Nanobody variants against a Planctomycetales DUF1569 domain-containing protein

The binder covers a largely hydrophobic surface on its target, a DUF1569 domain-containing protein from Planctomycetales. A helical stretch presents methionine, leucine and phenylalanine side chains, and neighboring loops add aromatic rings, small polar residues and lysines. All structures and binding effects here are computed estimates, and none has been tested by experiment.

Target sequence, possibly one domain of the protein: MTVNTKKVAGRREVRYTSYADMMNDVEQMAVGEVRTLGNWSYGQILQHLATSLDSSIEGTGFMLPAPMRWLFTLLMKNRFLYKAIPAGFKTSGKFIPGETSVEEGLMALRHSVERQSQEETCAPHPAFGKITKEEWDAFNLRHAEMHMSFVVKET

Starting nanobody: QVQLVESGGGLVQAGGSLKVSCAASGRTSSRFAMAWFRQAPGKEREFVSGILILDVTYYADSVKGRFTISRDNTKNTVSLQMDSLKPEDTAVYYCAATDDPIMFFGEPEQYDYWGQGTQVTVSS

Predicted complex (target, then binder):
Amino acid sequence: MTVNTKKVAGRREVRYTSYADMMNDVEQMAVGEVRTLGNWSYGQILQHLATSLDSSIEGTGFMLPAPMRWLFTLLMKNRFLYKAIPAGFKTSGKFIPGETSVEEGLMALRHSVERQSQEETCAPHPAFGKITKEEWDAFNLRHAEMHMSFVVKET
Amino acid sequence: QVQLVESGGGLVQAGGSLKVSCAASGRTSSRFAMAWFRQAPGKEREFVSGILILDVTYYADSVKGRFTISRDNTKNTVSLQMDSLKPEDTAVYYCAATDDPIMFFGEPEQYDYWGQGTQVTVSS
């Protein structure tokens, strides 16, 4: 039975100001046992975040039509970049990660973060169009916060 | 809680027209997105048309130019006018909705609420 991620109680409150902050939390949560409150394992979450970071450089392979991008920019960009991405905002079924261990996911995410520091160009955002690297970084951090909020220590 | 009830299905000859409607009950007359999907026997459910907040509309290629989606917020309904119907349009038509922002409008998993469907049959 799948979990309705819009109605999950017990999510952590996390906020990152940098990729270093994000990685500190990610690495700390990988020590010992964790559970996830959603439908993905911790390894899957890590792999998804790595893929998402890489997409800011390579592109997602997908762009919304211009009228939809204008709607998303008008209504959601400020929230998604500087406030919070809502829990239940779903990815495409084509981007759901396969079985992934925590170690595999960590390796992927570490590599993707390192790549961010070395690459100065970025692809257009599929919902917001051309945005700056700083805006992409803000989006990536809010995206990681949303997913990592579902990762909690075993009690 | 949102409930969706479709109506207006039936039998029509090829080349004809039919209008299906979806009434939503619940908290609000506006949704982020409402959409029509259809499912023919032995096939997967497929996207037909959707309408977003601010009345931004979109259509699957197979129906563009023949189908028109519209919304009446005073009645909390969404309608799909289907013109120039073909036998391959025969299917159960489902209404779907979500209150939350979504990006992959053609994917059924993006929608939280579903009606029970209405049968549309197009005879040759």

Numbering is sequential along each chain and follows no antibody scheme. In the starting model, the binder loops CDR1 and CDR2 rest on the helical stretch, while CDR3 also reaches the target's loops. Every edit is to the binder, and each variant is built from and compared with the parent sequence, the best design so far.

1. L52F enlarges a CDR2 leucine that lies against target L71. Introducing it gives a predicted improvement in binding, and the edit is carried forward. F52 contacts target M68 instead. Binder F105 gains target P65 and leaves F72, binder Y58 leaves target M68, and binder E107 loses its hydrogen bond to the target G93 backbone. The aromatic ring probably suits the flexible methionine well enough to outweigh these losses.

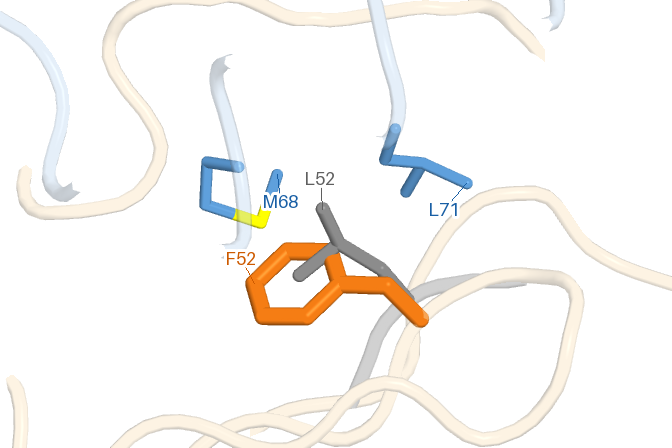
L52F beside target M68 and L71, with the old side chain gray, the new one orange and target residues blue. In every panel, a dashed line is a polar contact in that particular model; the discussion ignores those that don't recur across predictions.

2. P101F, I102P and F104Y alter CDR3. P101 contacts target M76 and F89, I102 grazes target F72 and F89, and F104 sits among target F62, T91, S92 and F95. Following these edits, the target is predicted to be bound less well than by the parent sequence. F101 shifts to target M68, L71 and F72, P102 makes no lasting contact, and Y104 keeps the same partners. Binder M103 loses target F62 and L64, perhaps because the bulkier loop sits differently.

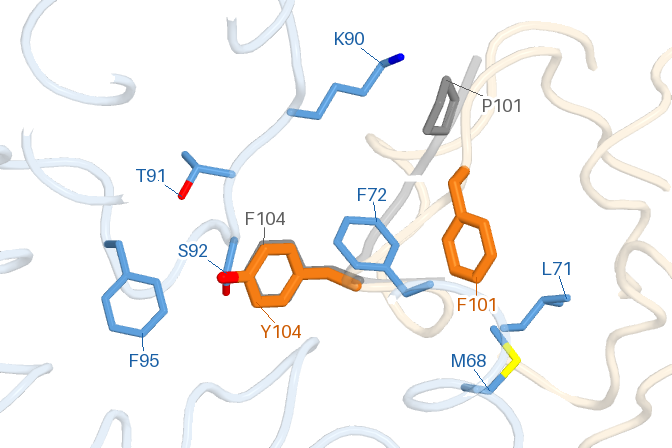
F104Y and P101F with target M68, L71, F72, T91, S92 and F95.

3. I53F, F104S and E107H come together. I53 touches target L71 and L75, F104 occupies the site by target F62 and F95, and E107 hydrogen-bonds to target S92. In the model, this combination strongly disfavors binding, and no reliable pose emerges. Removing the ring at 104 is a plausible cause, though the edits cannot be separated.

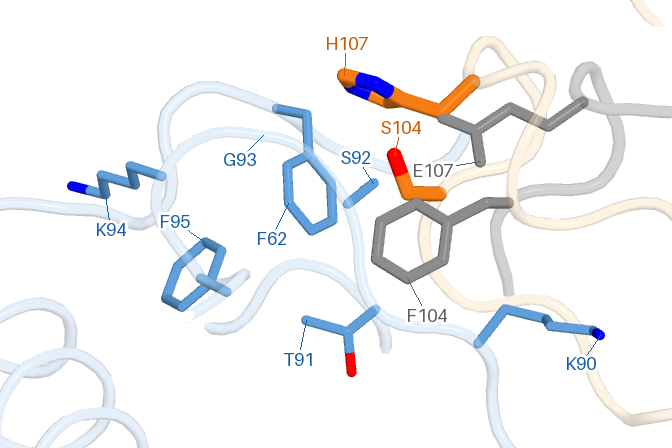
F104S and E107H with target F62, T91, S92 and F95.

4. F32L, I53L and Y111L put a leucine in each CDR. F32 rests on target F72 and M76, I53 meets target L71 and L75, and Y111 brushes target K90. The variant seems, by prediction, to bind far less strongly than the parent sequence. Its placement is uncertain, so contacts cannot show which edit matters.

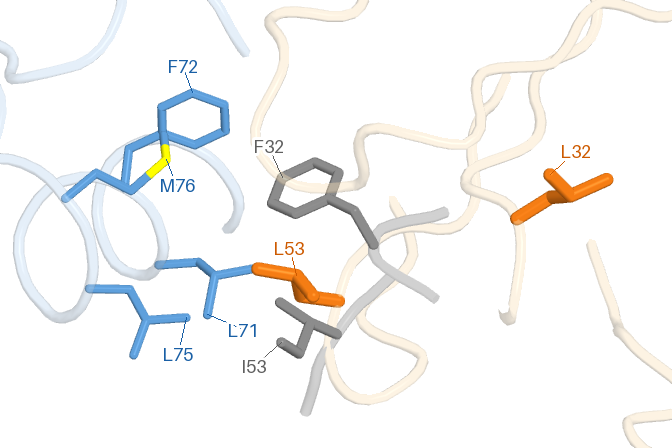
I53L and F32L with target L71, F72, L75 and M76.

5. V56H replaces a CDR2 valine lying against target P67 and L71. The predicted consequence is greatly weakened binding, with no dependable pose. Histidine is larger and more polar than valine, and likely fits poorly beside these nonpolar side chains.

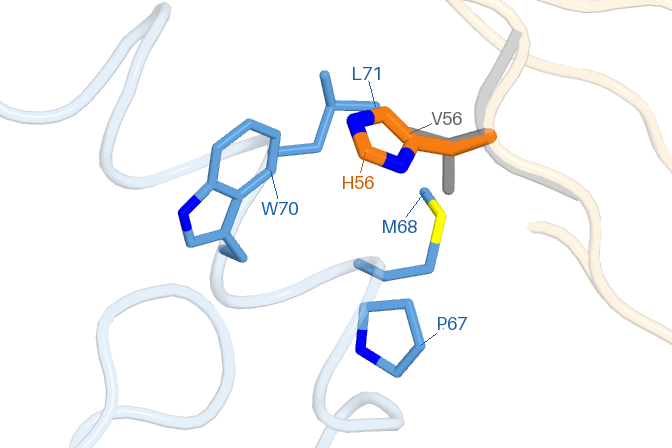
V56H laid onto the parent's pose, with target P67, M68, W70 and L71.

6. F32I, F52Y and Y58L change three aromatics. F32 contacts target F72 and M76, F52 meets target M68, and Y58 lies on target P65. This variant is predicted to be a much weaker binder than the parent sequence, and it cannot be placed with confidence. Reshaping several contacts at once may spoil the fit along the helical stretch.

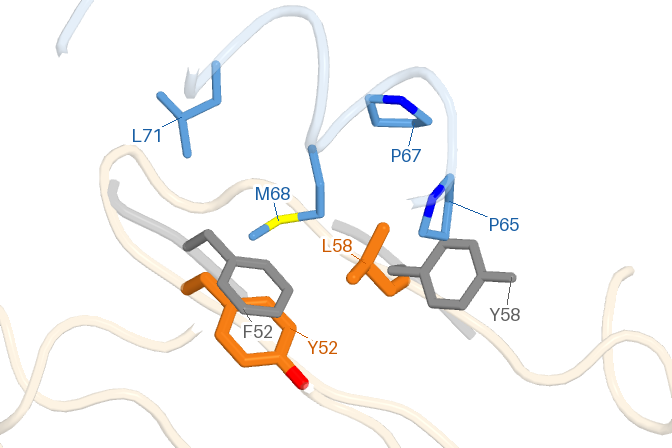
Y58L and F52Y with target P65, P67, M68 and L71.

7. F52I, P101I and M103F exchange one set of hydrophobic shapes for another. F52 touches target M68, P101 touches target M76 and F89, and M103 reaches target F62, L64, F89 and A127. Introducing them gives a steep decline in predicted binding and leaves the pose unresolved. Losing the ring at 52 or the flexible chain at 103 could each contribute.

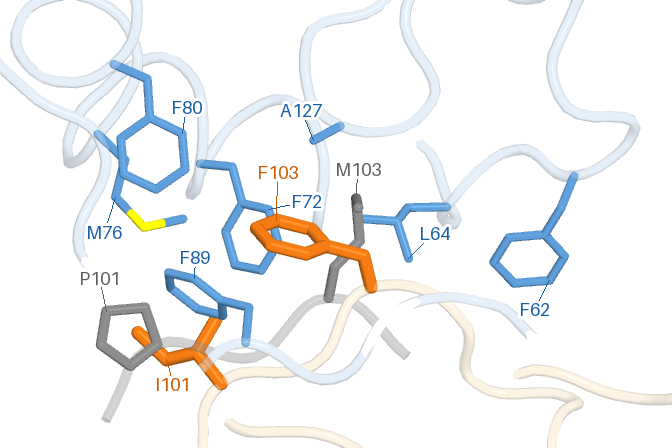
M103F and P101I with target F62, L64, M76, F89 and A127.

8. F105L shrinks a CDR3 residue that covers target P65 and M68. Following this edit, the target is expected to be bound far less well than by the parent sequence. No trustworthy complex results. Since leucine is also hydrophobic, the size or flat face of the ring probably matters.

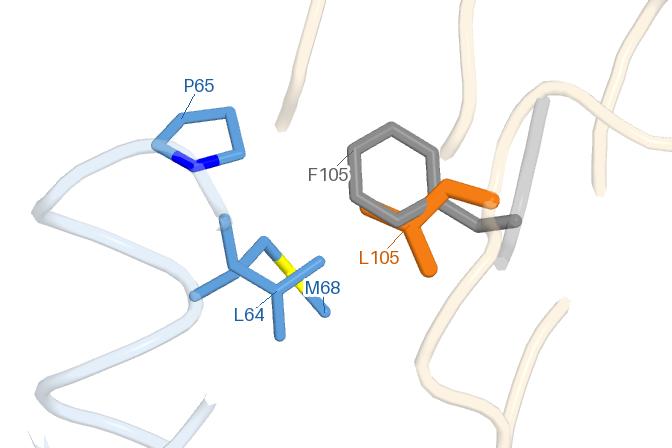
F105L laid onto the parent's pose, with target L64, P65 and M68.

9. Y58W, P101F and M103W all add bulk. Y58 touches target P65, P101 touches target M76 and F89, and M103 lies among target F62, L64, F89 and A127. These edits disfavor binding in the model. W58 stays on target P65, and F101 adds target F72. W103 keeps target A127 but trades its other partners for F80 and H125, suggesting that tryptophan does not fit where methionine sits.

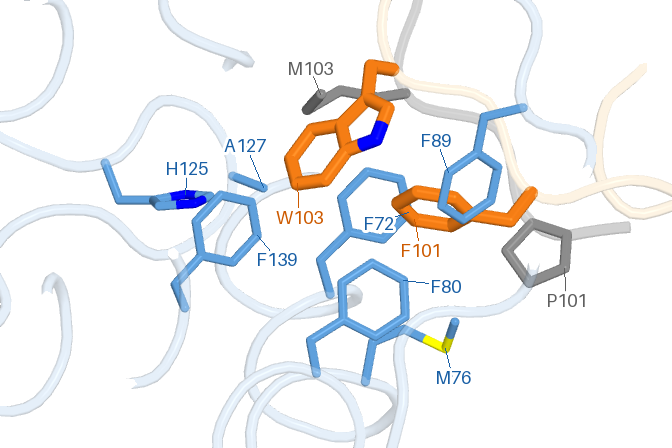
M103W and P101F with target F72, M76, F80, F89, H125 and A127.

10. F52G, P101I and Q110R span CDR2 and CDR3. F52 contacts target M68, P101 contacts target M76 and F89, and Q110 only skims target K90 and T91. The modeled variant appears to bind far less strongly than the parent sequence and has no convincing pose. Glycine removes the side chain at 52 and arginine brings positive charge near a target lysine, either of which may hurt.

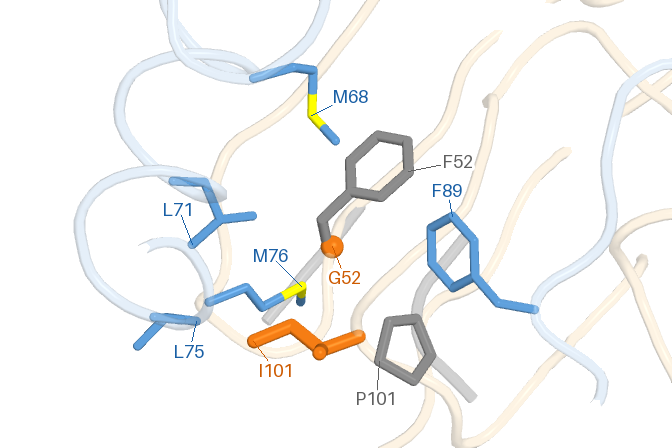
P101I and F52G laid onto the parent's pose, with target M68, M76 and F89.

11. D100H replaces a CDR3 aspartate that forms a salt bridge with target K6. The computed consequence is sharply weakened binding, without a reliable pose. The likely reason is the loss of negative charge near target K6 and K90.

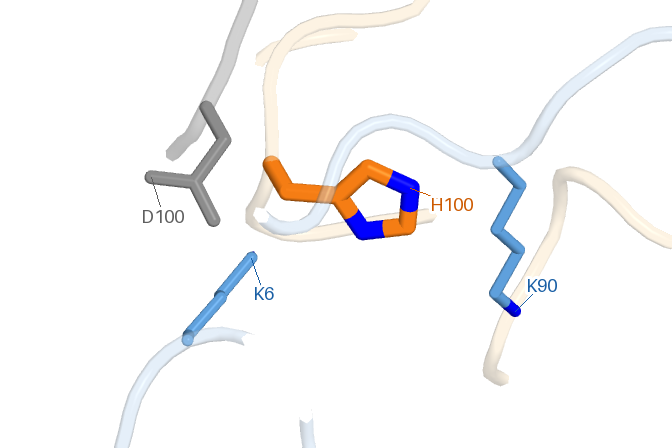
D100H with target K6 and K90.

12. D55G accompanies P101F and I102P. D55 has no regular target partner, P101 contacts target M76 and F89, and I102 grazes target F72 and F89. The variant is a weaker predicted binder than the parent sequence. G55 and P102 make no lasting contact, F101 spreads over target M68, L71, F72 and M76, and binder M103 loses target F62. Every variant with P101F fares worse, which suggests the ring displaces CDR3, although it is never tested alone.

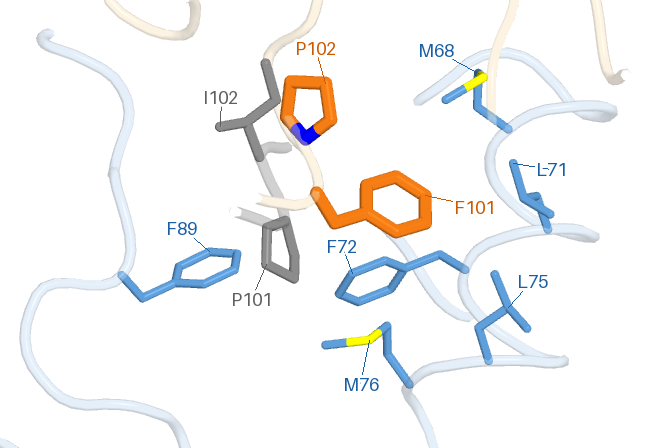
P101F and I102P with target M68, L71, F72, M76 and F89.

13. I53P joins I102P and F104Y. I53 touches target L71 and L75, I102 brushes target F72 and F89, and F104 contacts target F62, T91, S92 and F95. Introducing them improves predicted binding, and all three enter the parent sequence. P53 and Y104 keep the old partners, while P102 lightly touches target M68 and F72. Binder P101 gains target L71, binder D100 gains target M76 but loses its salt bridge to K6, and binder R31 now lies near the like-charged target R79. The prolines may stiffen the loops in a useful shape, but no single edit can be credited.

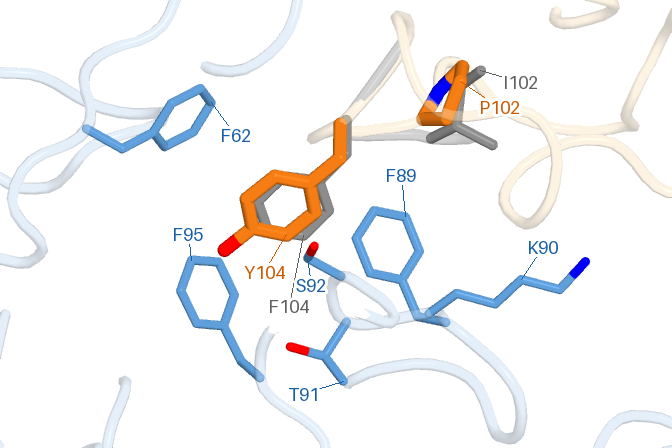
F104Y and I102P with target F62, F89, T91, S92 and F95.

14. T98G removes a CDR3 side chain in marginal contact with target K6. Following the edit, the target is predicted to be bound less well than by the parent sequence. G98 has no persistent contact, and the remaining contacts are unchanged. They explain little here, though glycine may loosen the base of the loop.

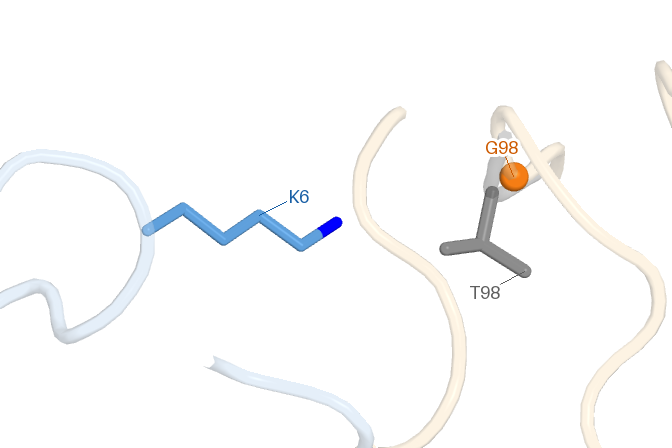
T98G with target K6.

15. R31L, P101I and G106L add aliphatic side chains. R31 sits near target R79, P101 now contacts target L71, F72 and M76, and G106 has no regular partner. Together they favor binding in the model and are carried forward. I101 rests on target F72 and M76, while neither leucine makes lasting contact. Binder D99 gains a salt bridge to target K6 and binder Y58 regains target M68, though binder V56 loses target P67 and binder M103 loses target F62. Relief of the arginine repulsion may contribute, as may the fit of isoleucine.

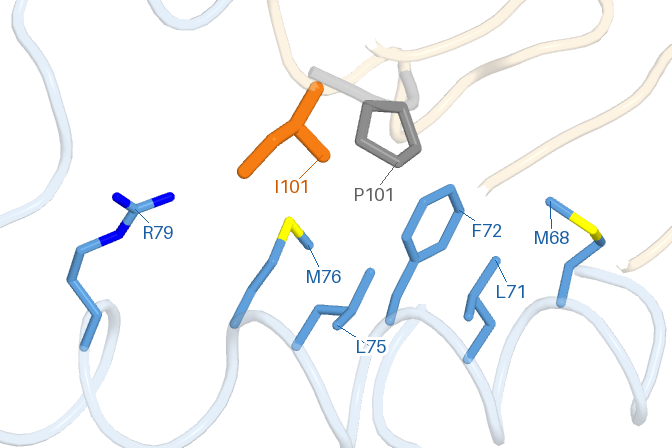
P101I with target L71, F72, M76 and R79.

16. F32L, now alone, changes a CDR1 ring that currently touches target L75. The variant seems, in the model, to bind more strongly than the parent sequence, and the edit is kept. L32 makes no lasting contact, but binder I101 gains target L75 and binder F105 gains target F72, while binder D100 stops packing against target K6. The smaller residue may let CDR3 settle onto the helical stretch. Its different fate in variant 4 could reflect the accompanying edits or the earlier parent.

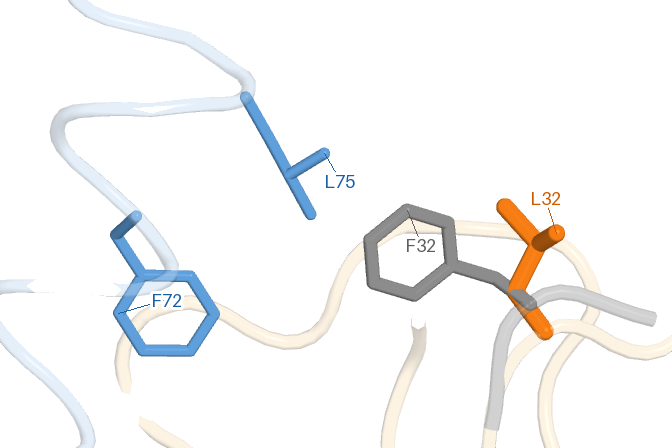
F32L with target F72 and L75.

17. V56Y, Y58D and D99N come together. V56 touches target L71, Y58 covers target P65 and M68, and D99 pairs with target K6. The predicted consequence is greatly weakened binding. Y56 moves to target P65, P67 and M68, D58 scarcely reaches target P65, and N99 loses the salt bridge. Binder P53 also leaves target L75, and binder M103 leaves target M76 and F80. Both the lost charge pair and an acid facing a nonpolar patch are plausible costs.

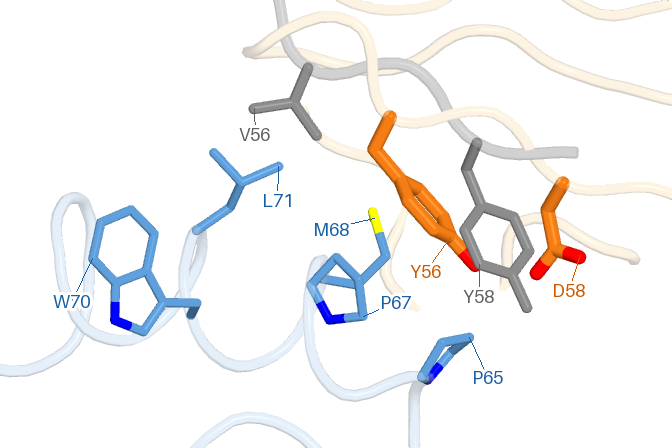
V56Y and Y58D with target P65, P67, M68 and L71.

18. Y58R, T98G and E107F are combined. Y58 lies on target P65 and M68, T98 has no regular partner, and E107 hydrogen-bonds to target S92 and the G93 backbone. The variant is a much weaker predicted binder than the parent sequence. R58 keeps the same neighbors, G98 stays out of contact, and F107 touches target S92 without either hydrogen bond. Binder D100 loses a salt bridge to target K90, and binder M103 trades target M76 and F80 for L64. The lost polar bonds may add to the cost of T98G, which is unfavorable alone.

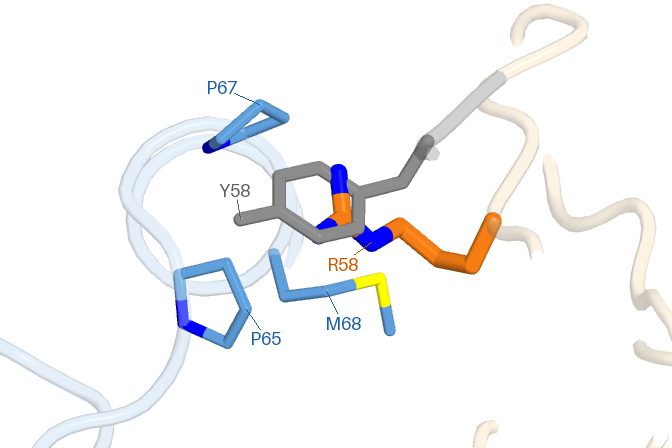
Y58R with target P65, P67 and M68.

The best design overall is variant 16, carrying R31L, F32L, L52F, I53P, P101I, I102P, F104Y and G106L. It is predicted to bind far better than the starting nanobody, and its interface is modeled with confidence.

Final sequence: QVQLVESGGGLVQAGGSLKVSCAASGRTSSLLAMAWFRQAPGKEREFVSGIFPLDVTYYADSVKGRFTISRDNTKNTVSLQMDSLKPEDTAVYYCAATDDIPMYFLEPEQYDYWGQGTQVTVSS

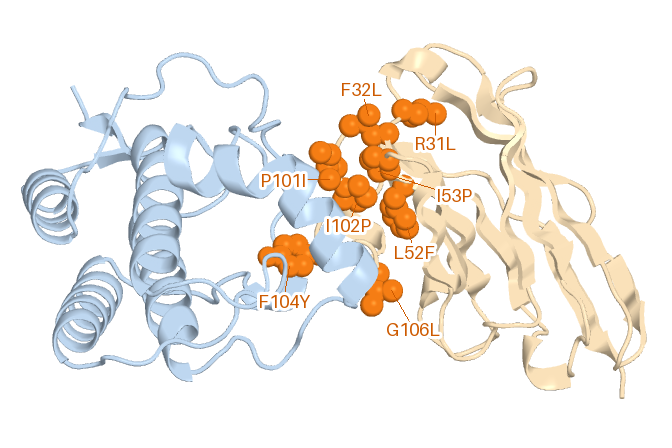
The final complex, with the target pale blue, the binder pale orange and side chains that differ from the start as orange spheres.

The predictions favor a binder that covers the target's helical stretch with well-fitted hydrophobic side chains. Binder F52, Y58 and F105 gather aromatic rings around target M68, and the single edits at 52 and 105 both favor phenylalanine over leucine. Compact nonpolar residues at binder 53, 54 and 56 cover target L71 and L75, while binder I101 meets target F72, L75 and M76. Flexible binder M103 reaches target F72, M76, F80, F89, A127 and F128, and an aromatic at binder 104 fills the site by target F62 and F95.

Around this core, the models favor acidic and polar groups. Binder D99, D100 and D112 form salt bridges with target K6, K90 or both. Binder E107 hydrogen-bonds to target S92 and the G93 backbone, and binder Q110 to the target K90 backbone. Residues outside direct contact also count, with leucine preferred to phenylalanine at binder 32 in the final setting and threonine to glycine at 98.

The predictions argue directly against histidine at binder 56 or 100 and leucine at 105. With less certainty, because the edits come in groups, they also discourage aromatics at 101 or 103, loss of the rings at 52, 58 or 104, removal of the acids at 99 or 107, and positive charge near target R79.